Client: The target is a diguanylate cyclase from the PVC group: MSDIPTSLPLWLALLSLSEQATRDWLTGLHNRRYFEETLADHIAAANRYDRKLSLVLFDIDHFKQINDRNGHEAGDSALKHFGKILQATTRAADIVCRYGGDEFAVILPETGRENAERFAQRVIAKQKYPTVTTGIAALPSANLVAAADADLMLRKRESRRSPSQ

The starting minibinder is: SSDDEGLTEEEREANRLMDKIKGIIVVLRELVEDPNITTELITGLIEVLKEMKELVKKYLPKSRDYKYAMKAINKLLKEFKEIRAARQ

Predicted starting complex, target first:
């Protein structure tokens, strides 16, 4: 015979809820799945009502070096710190997500390209170390994420250009 | 590869367990902030956290993830116990 612990139904409920979780374990920001679903809804609404929408991607500069030199706890602290900066700089309507390992995304409803650039500059000004690189895109765009990612990659290449190139 | 970054099947199972524990901890951090949480639910969650603590001790190697999980579990246990005590 086997005993079923009185806590088993609660374990199963928690496991089910954890699969629906919208938050990142480390930073407490929204996760990538929540970002992708929420961005699609915002794009549809912005196109329907002819409203502005911008996306800003952030990537922590030299994140691998932080982990390699100071250990993964230092990298985790840098991620949490940057998450707090993003939360402190955004409005309630803005959506702040951890998009990848050291990548973050912010959805800016009713915000055009110029104001998205001002937002990104406020974040950069607050995030002294480690520095971050940004990628910005605004509607209209066939693929807002791809455009923001391309802008991010371009700025990373410009900041890392070797003289021998 | 058979030495997949040095992971055995036991190590892969431990990683899967740790991922599940991380997900539940995220849910519990939201629940501890819910002002409408019932005392009956809190009592059940304390029992889950005690059981989770034992799973971590028994099955996870002493690593950074072990340290983080134990710290999170102990903090949540303290917080839920304090909420329950304040309601008496």

Consultant: All structures and binding outcomes here are computed predictions, not assay measurements.

Client: The first trial makes binder edits D19→E and R64→H. D19 has no steady contact, while R64 touches target H72, E73 and D76. What happens?

Consultant: Predicted affinity is about the same, so the start remains the baseline. The binder shifts: its E19 pairs with target R23 and H30, H64 meets target A45, and packing on target W25 is lost. Gains and losses may cancel.

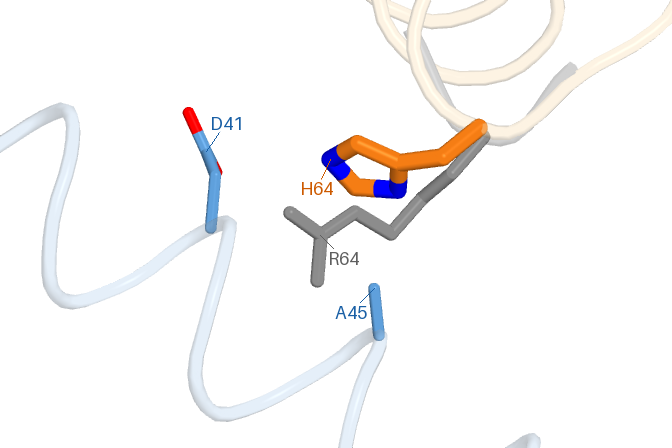
R64→H near target D41 and A45, with the old side chain gray, the new one orange and target residues blue. Throughout, dashed lines are the polar contacts of just the one model drawn; only those that persist from model to model count as bonds in the text.

Client: What about K22→I with I24→Y? K22 rests on target W25, and I24 on target W11, L14 and L15.

Consultant: That ranks far lower, and no reliable binding arrangement emerges. Tyrosine may be too bulky for this hydrophobic patch, though either edit could be responsible.

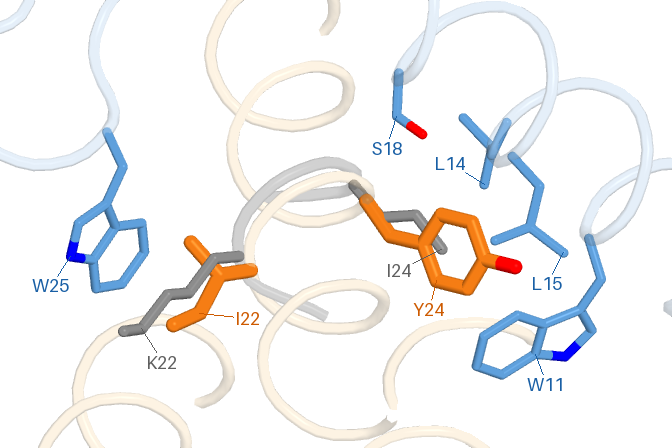
I24→Y and K22→I laid onto the earlier pose, with target W11, L14, L15, S18 and W25.

Client: And R64→Y with K81→E? R64 has a salt bridge to target D76; K81 has no steady partner.

Consultant: The pair is predicted to be harmless but no help, and is not kept. Y64 hydrogen-bonds to target D76 and the H72 backbone, while binder Y68 loses its bond to D76, probably an even trade.

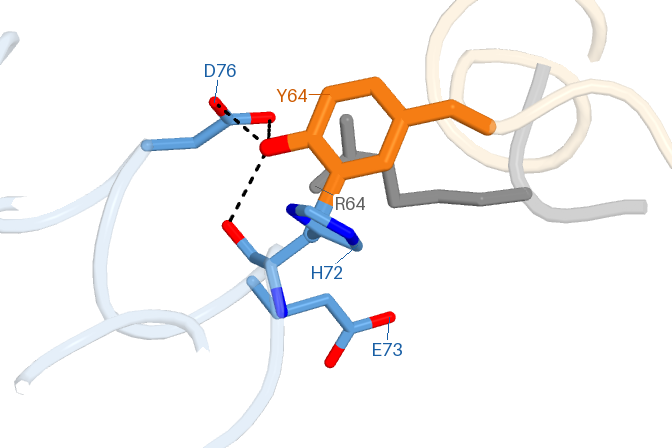
R64→Y with target H72, E73 and D76.

Client: Next, R64→H joins Y68→I. Both old residues touch target D76, and Y68 also lies against target W25.

Consultant: Predicted affinity is higher, and this becomes the baseline. In a shifted pose, H64 meets target A45 and R51, and I68 sits against target D41, H42 and A45. The binder's first helix gives up packing on W25, its D19 engaging target R23 and H30, and its K22 target Y34. Compact isoleucine may suit this new site, though neither edit is tested alone.

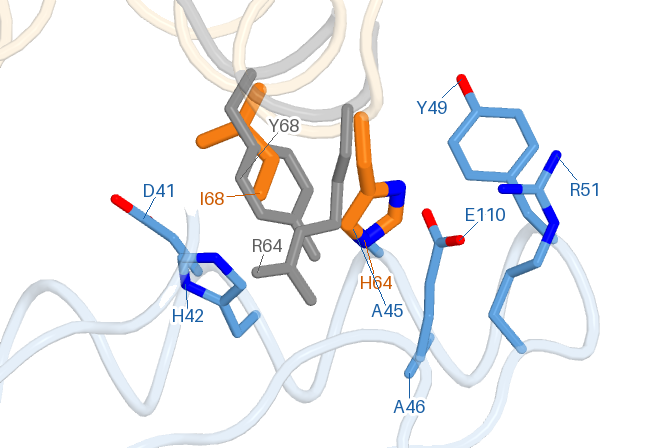
R64→H and Y68→I with target D41, H42, A45, A46, Y49, R51 and E110.

Client: How do E51→N and Y59→I fare in the second helix? E51 hydrogen-bonds to target S7 and W11; Y59 has no lasting contact.

Consultant: They rank far lower. N51 keeps S7 but loses W11, perhaps because it is too short to reach both, and the binder slides back toward target W25.

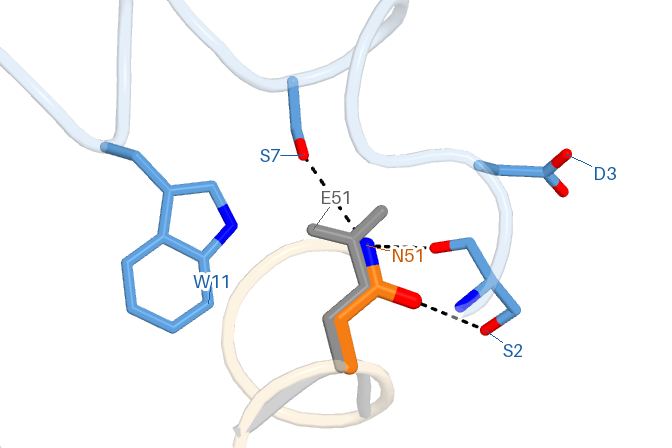
E51→N with target S2, D3, S7 and W11.

Client: Then K22→I and E30→D? K22 leans on target Y34, and E30 pairs with target R33.

Consultant: Predicted affinity is much lower. Neither replacement holds a contact, and the pose moves. Both are shorter, so reach may matter at either position.

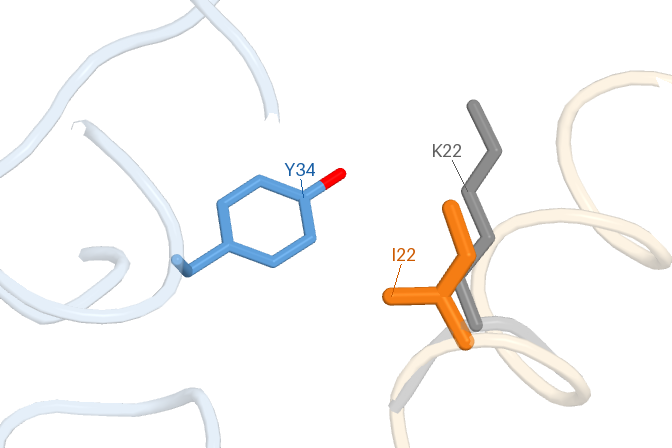
K22→I with target Y34.

Client: What of D3→M and I68→S? D3 grazes target A88, while I68 covers target D41, H42 and A45.

Consultant: They are predicted to impair binding. S68 and the first helix end up against target W25. Small, polar serine probably cannot supply the packing that holds the newer pose.

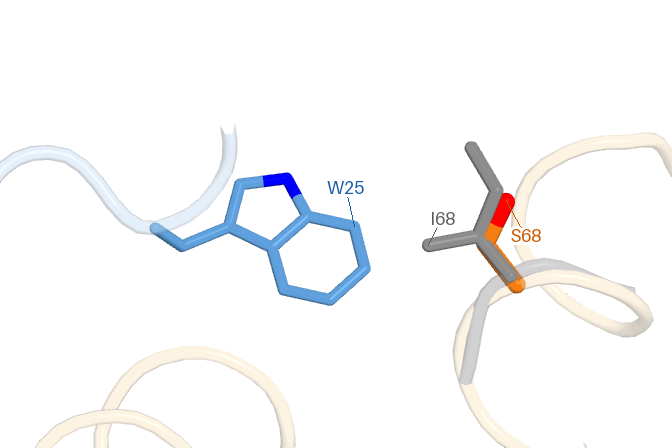
I68→S with target W25.

Client: Suppose K20→R comes with D65→F. K20 lies on target L15, and D65 brushes target H42 and A93.

Consultant: The design ranks lower. R20 still touches L15, but F65 finds no steady partner and binder H64 loses target A45. The bulky ring may disturb its neighbor.

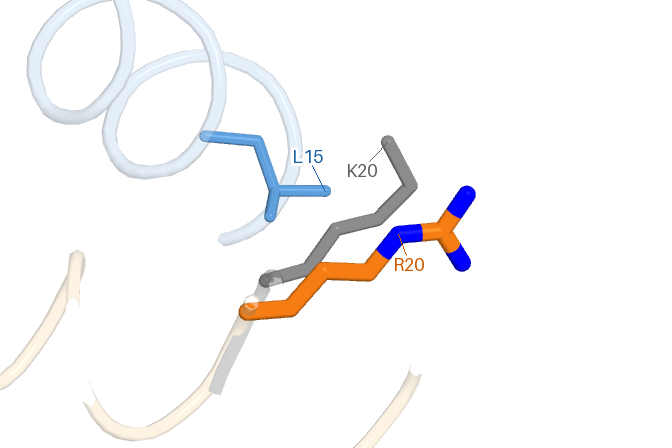
K20→R with target L15.

Client: And S2→N with D3→N? Both sit in a loop and only skim target A88.

Consultant: These are predicted to be helpful, and both enter the baseline. Neither asparagine makes a steady contact, so the contacts do not explain the gain.

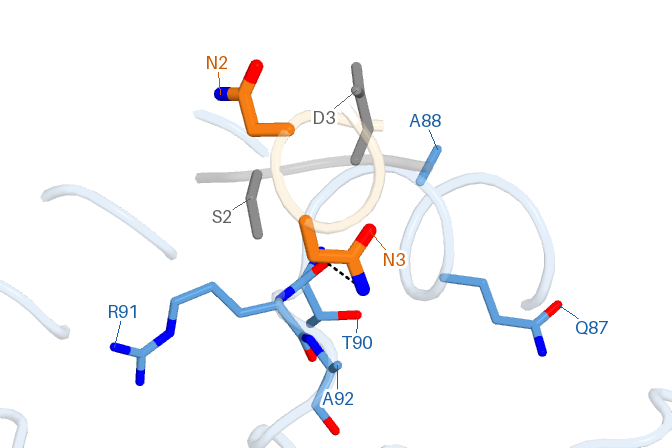
S2→N and D3→N with target Q87, A88, T90, R91 and A92.

Client: The next trial has K20→L and V26→N. K20 touches target L15 and pairs with target E19; V26 nestles among target T22, R33, Y34 and E37.

Consultant: Predicted affinity is far lower. L20 keeps L15 without the salt bridge, and the binder shifts, bringing N26 to target W25 and the R23 backbone. Polar asparagine may fit poorly where valine sits, and the lost charge may add to the cost.

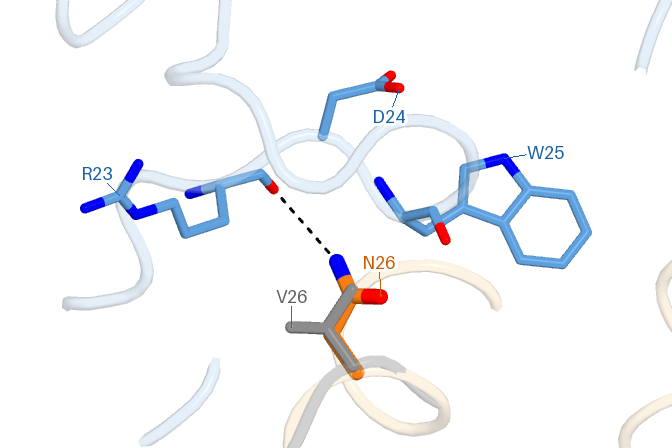
V26→N with target R23, D24 and W25.

Client: What about N3→D and D19→E? N3 has no steady partner, while D19 bonds to target R23 and H30.

Consultant: Together they are predicted to be very harmful. Binder E19 holds neither partner. Glutamate does reach both in the first trial, so its extra length may matter only in this setting, and undoing D3→N may contribute.

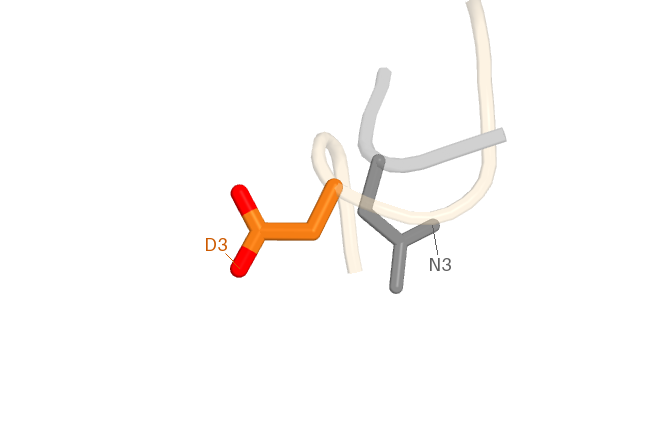
N3→D, with no target residue near enough to draw.

Client: And R29→P with E47→D? R29 forms salt bridges to target E37 and D41; E47 has no regular contact.

Consultant: That ranks much lower. The bridges vanish, the pose shifts, and D47 only grazes target S7. Proline removes the charge and probably distorts the first helix too.

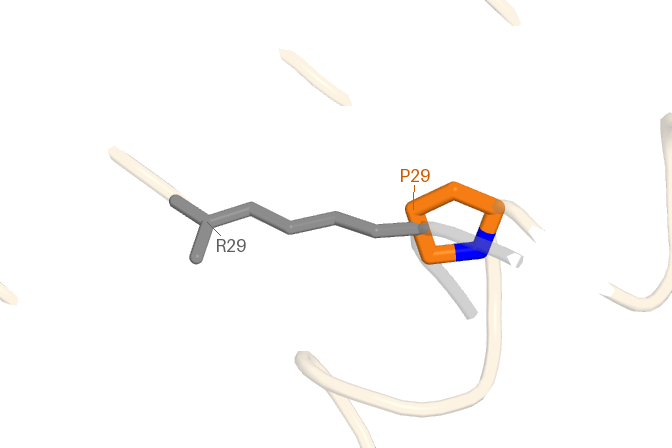
R29→P, with no target residue within drawing range.

Client: Now K20→L comes with D65→S. K20 contacts target L15 and E19, and D65 lightly touches target H42 and A93.

Consultant: Predicted affinity is lower. L20 retains only L15 and S65 has no steady contact, though the binder's G23 backbone gains a hydrogen bond to target S18. Losing the salt bridge or the aspartate may outweigh that bond.

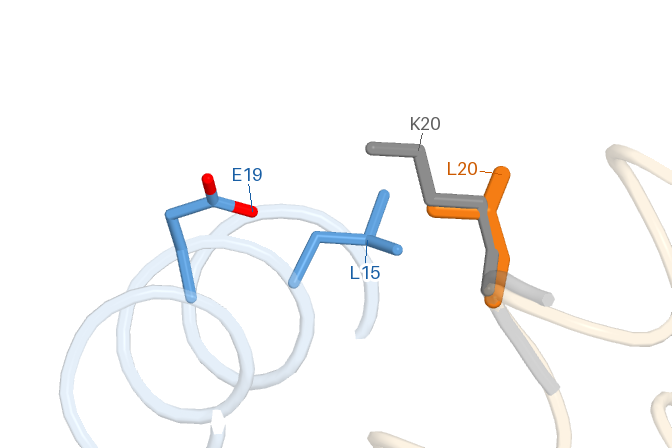
K20→L with target L15 and E19.

Client: How about H64→R and K71→H? H64 rests against target A45 and R51, and K71 sits near the like charge of target R48.

Consultant: They are predicted to impair binding, although R64 forms a salt bridge with target E110 and H71 only brushes R48. Histidine's packing may be worth more than that bridge.

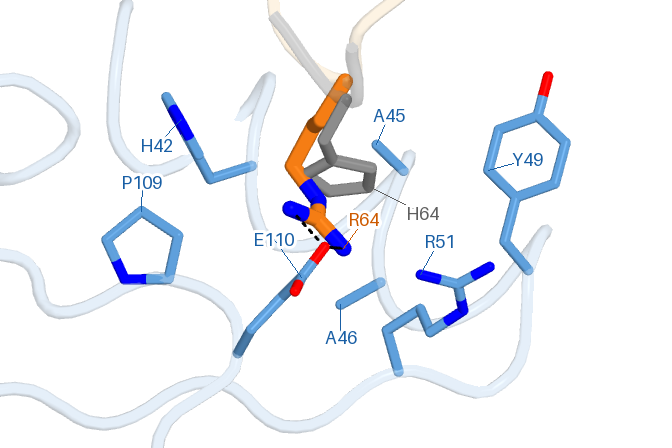
H64→R with target H42, A45, A46, Y49, R51, P109 and E110.

Client: What follows from R29→E and L77→I? R29 pairs with target E37 and D41; L77 makes no steady contact.

Consultant: The variant ranks far lower. Neither new residue engages the target, and the binder drifts toward target W25. The two target acids probably repel glutamate.

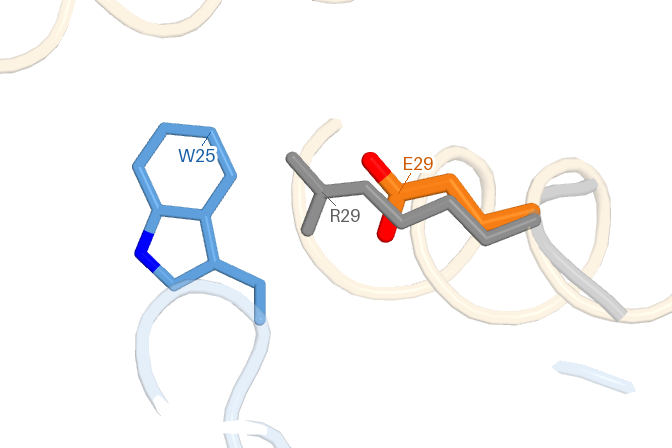
R29→E with target W25.

Client: And I24→K with K67→R? I24 lies against target W11, L14 and L15, and K67 against target Y49, near R51.

Consultant: Predicted affinity is much lower, with no dependable pose to inspect. Burying a charge in that hydrophobic patch is the likelier cause, though the edits are not separated.

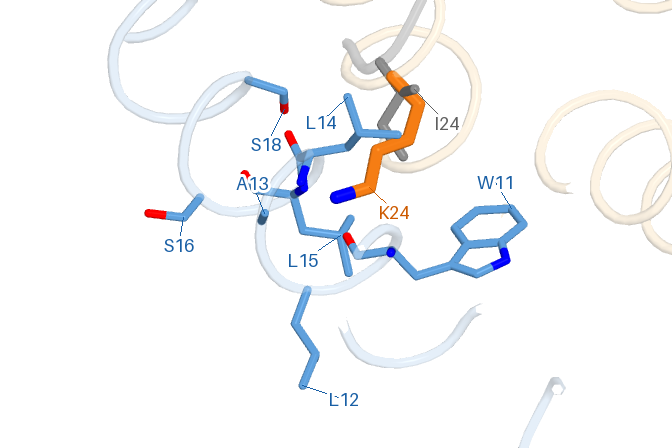
I24→K laid onto the earlier pose, with target residues including W11, L14 and L15.

Client: What about V26→M and R29→K? V26 touches target T22, R33, Y34 and E37, and R29 bridges to target E37 and D41.

Consultant: They are predicted to impair binding severely. M26 meets target D24 and W25 instead, and K29 merely grazes W25. Methionine may be too long, or lysine may lack arginine's ability to span both acids.

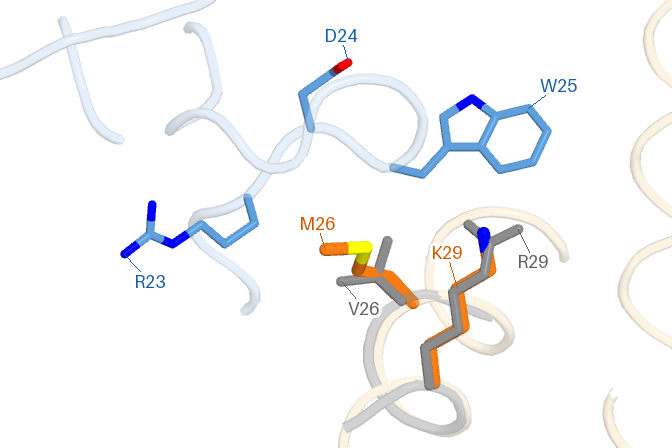
V26→M and R29→K with target R23, D24 and W25.

Client: And E30→M with L45→F? E30 has a salt bridge to target R33, and L45 sits on target L10 and L14.

Consultant: These are predicted to improve binding, and both are kept. M30 lies along R33 and F45 covers the same leucines. Binder H64 gains target E110, while binder L41 loses target L10. The larger ring may fill the patch better, or methionine may suit arginine's nonpolar stem; the credit cannot be divided.

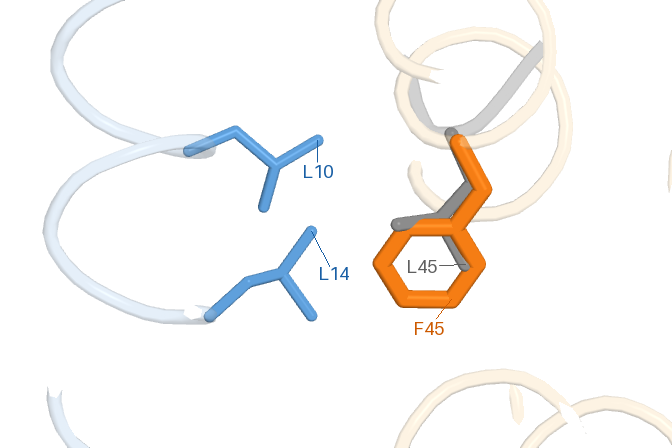
L45→F with target L10 and L14.

Client: Which design is best overall?

Consultant: That one, carrying S2→N, D3→N, E30→M, L45→F, R64→H and Y68→I. It ranks far higher than the start, with a confidently predicted interface: SNNDEGLTEEEREANRLMDKIKGIIVVLRMLVEDPNITTELITGFIEVLKEMKELVKKYLPKSHDYKIAMKAINKLLKEFKEIRAARQ

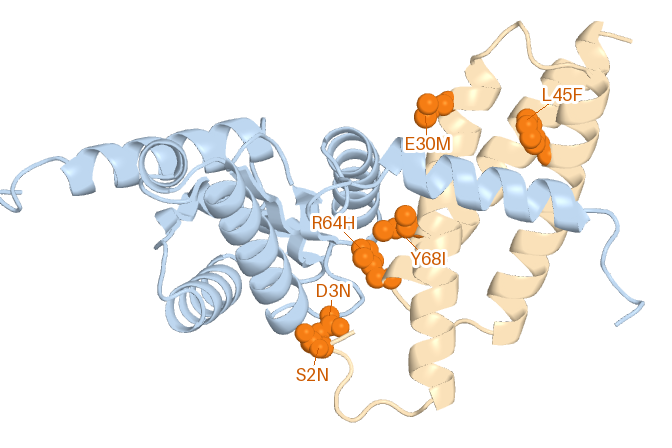
The final complex, with the target pale blue, the binder pale orange and side chains that differ from the start as orange spheres.

Client: So what does this target want from a binder?

Consultant: The predictions favor a hydrophobic face over target L10, W11, L14 and L15, built from binder I24, L28, F45, V48, M52 and L55. At its edge, binder E51 hydrogen-bonds to target S7 and W11.

Along the first helix, they favor a compact valine at 26, arginine at 29 for target E37 and D41, and aspartate at 19 for target R23. Long side chains at 20, 22 and 30 lie on target L15, Y34 and R33, respectively. On the third helix, they favor histidine at 64 and isoleucine at 68, packed around target A45.

Since edits come in pairs, individual blame is an inference. Still, the predictions argue against charge or a large ring at 24, polar or longer residues at 26, shortening 22 or 51, serine at 68, and replacing K20, R29 or D65. Once the newer pose is established, every variant that returns to target W25 ranks lower.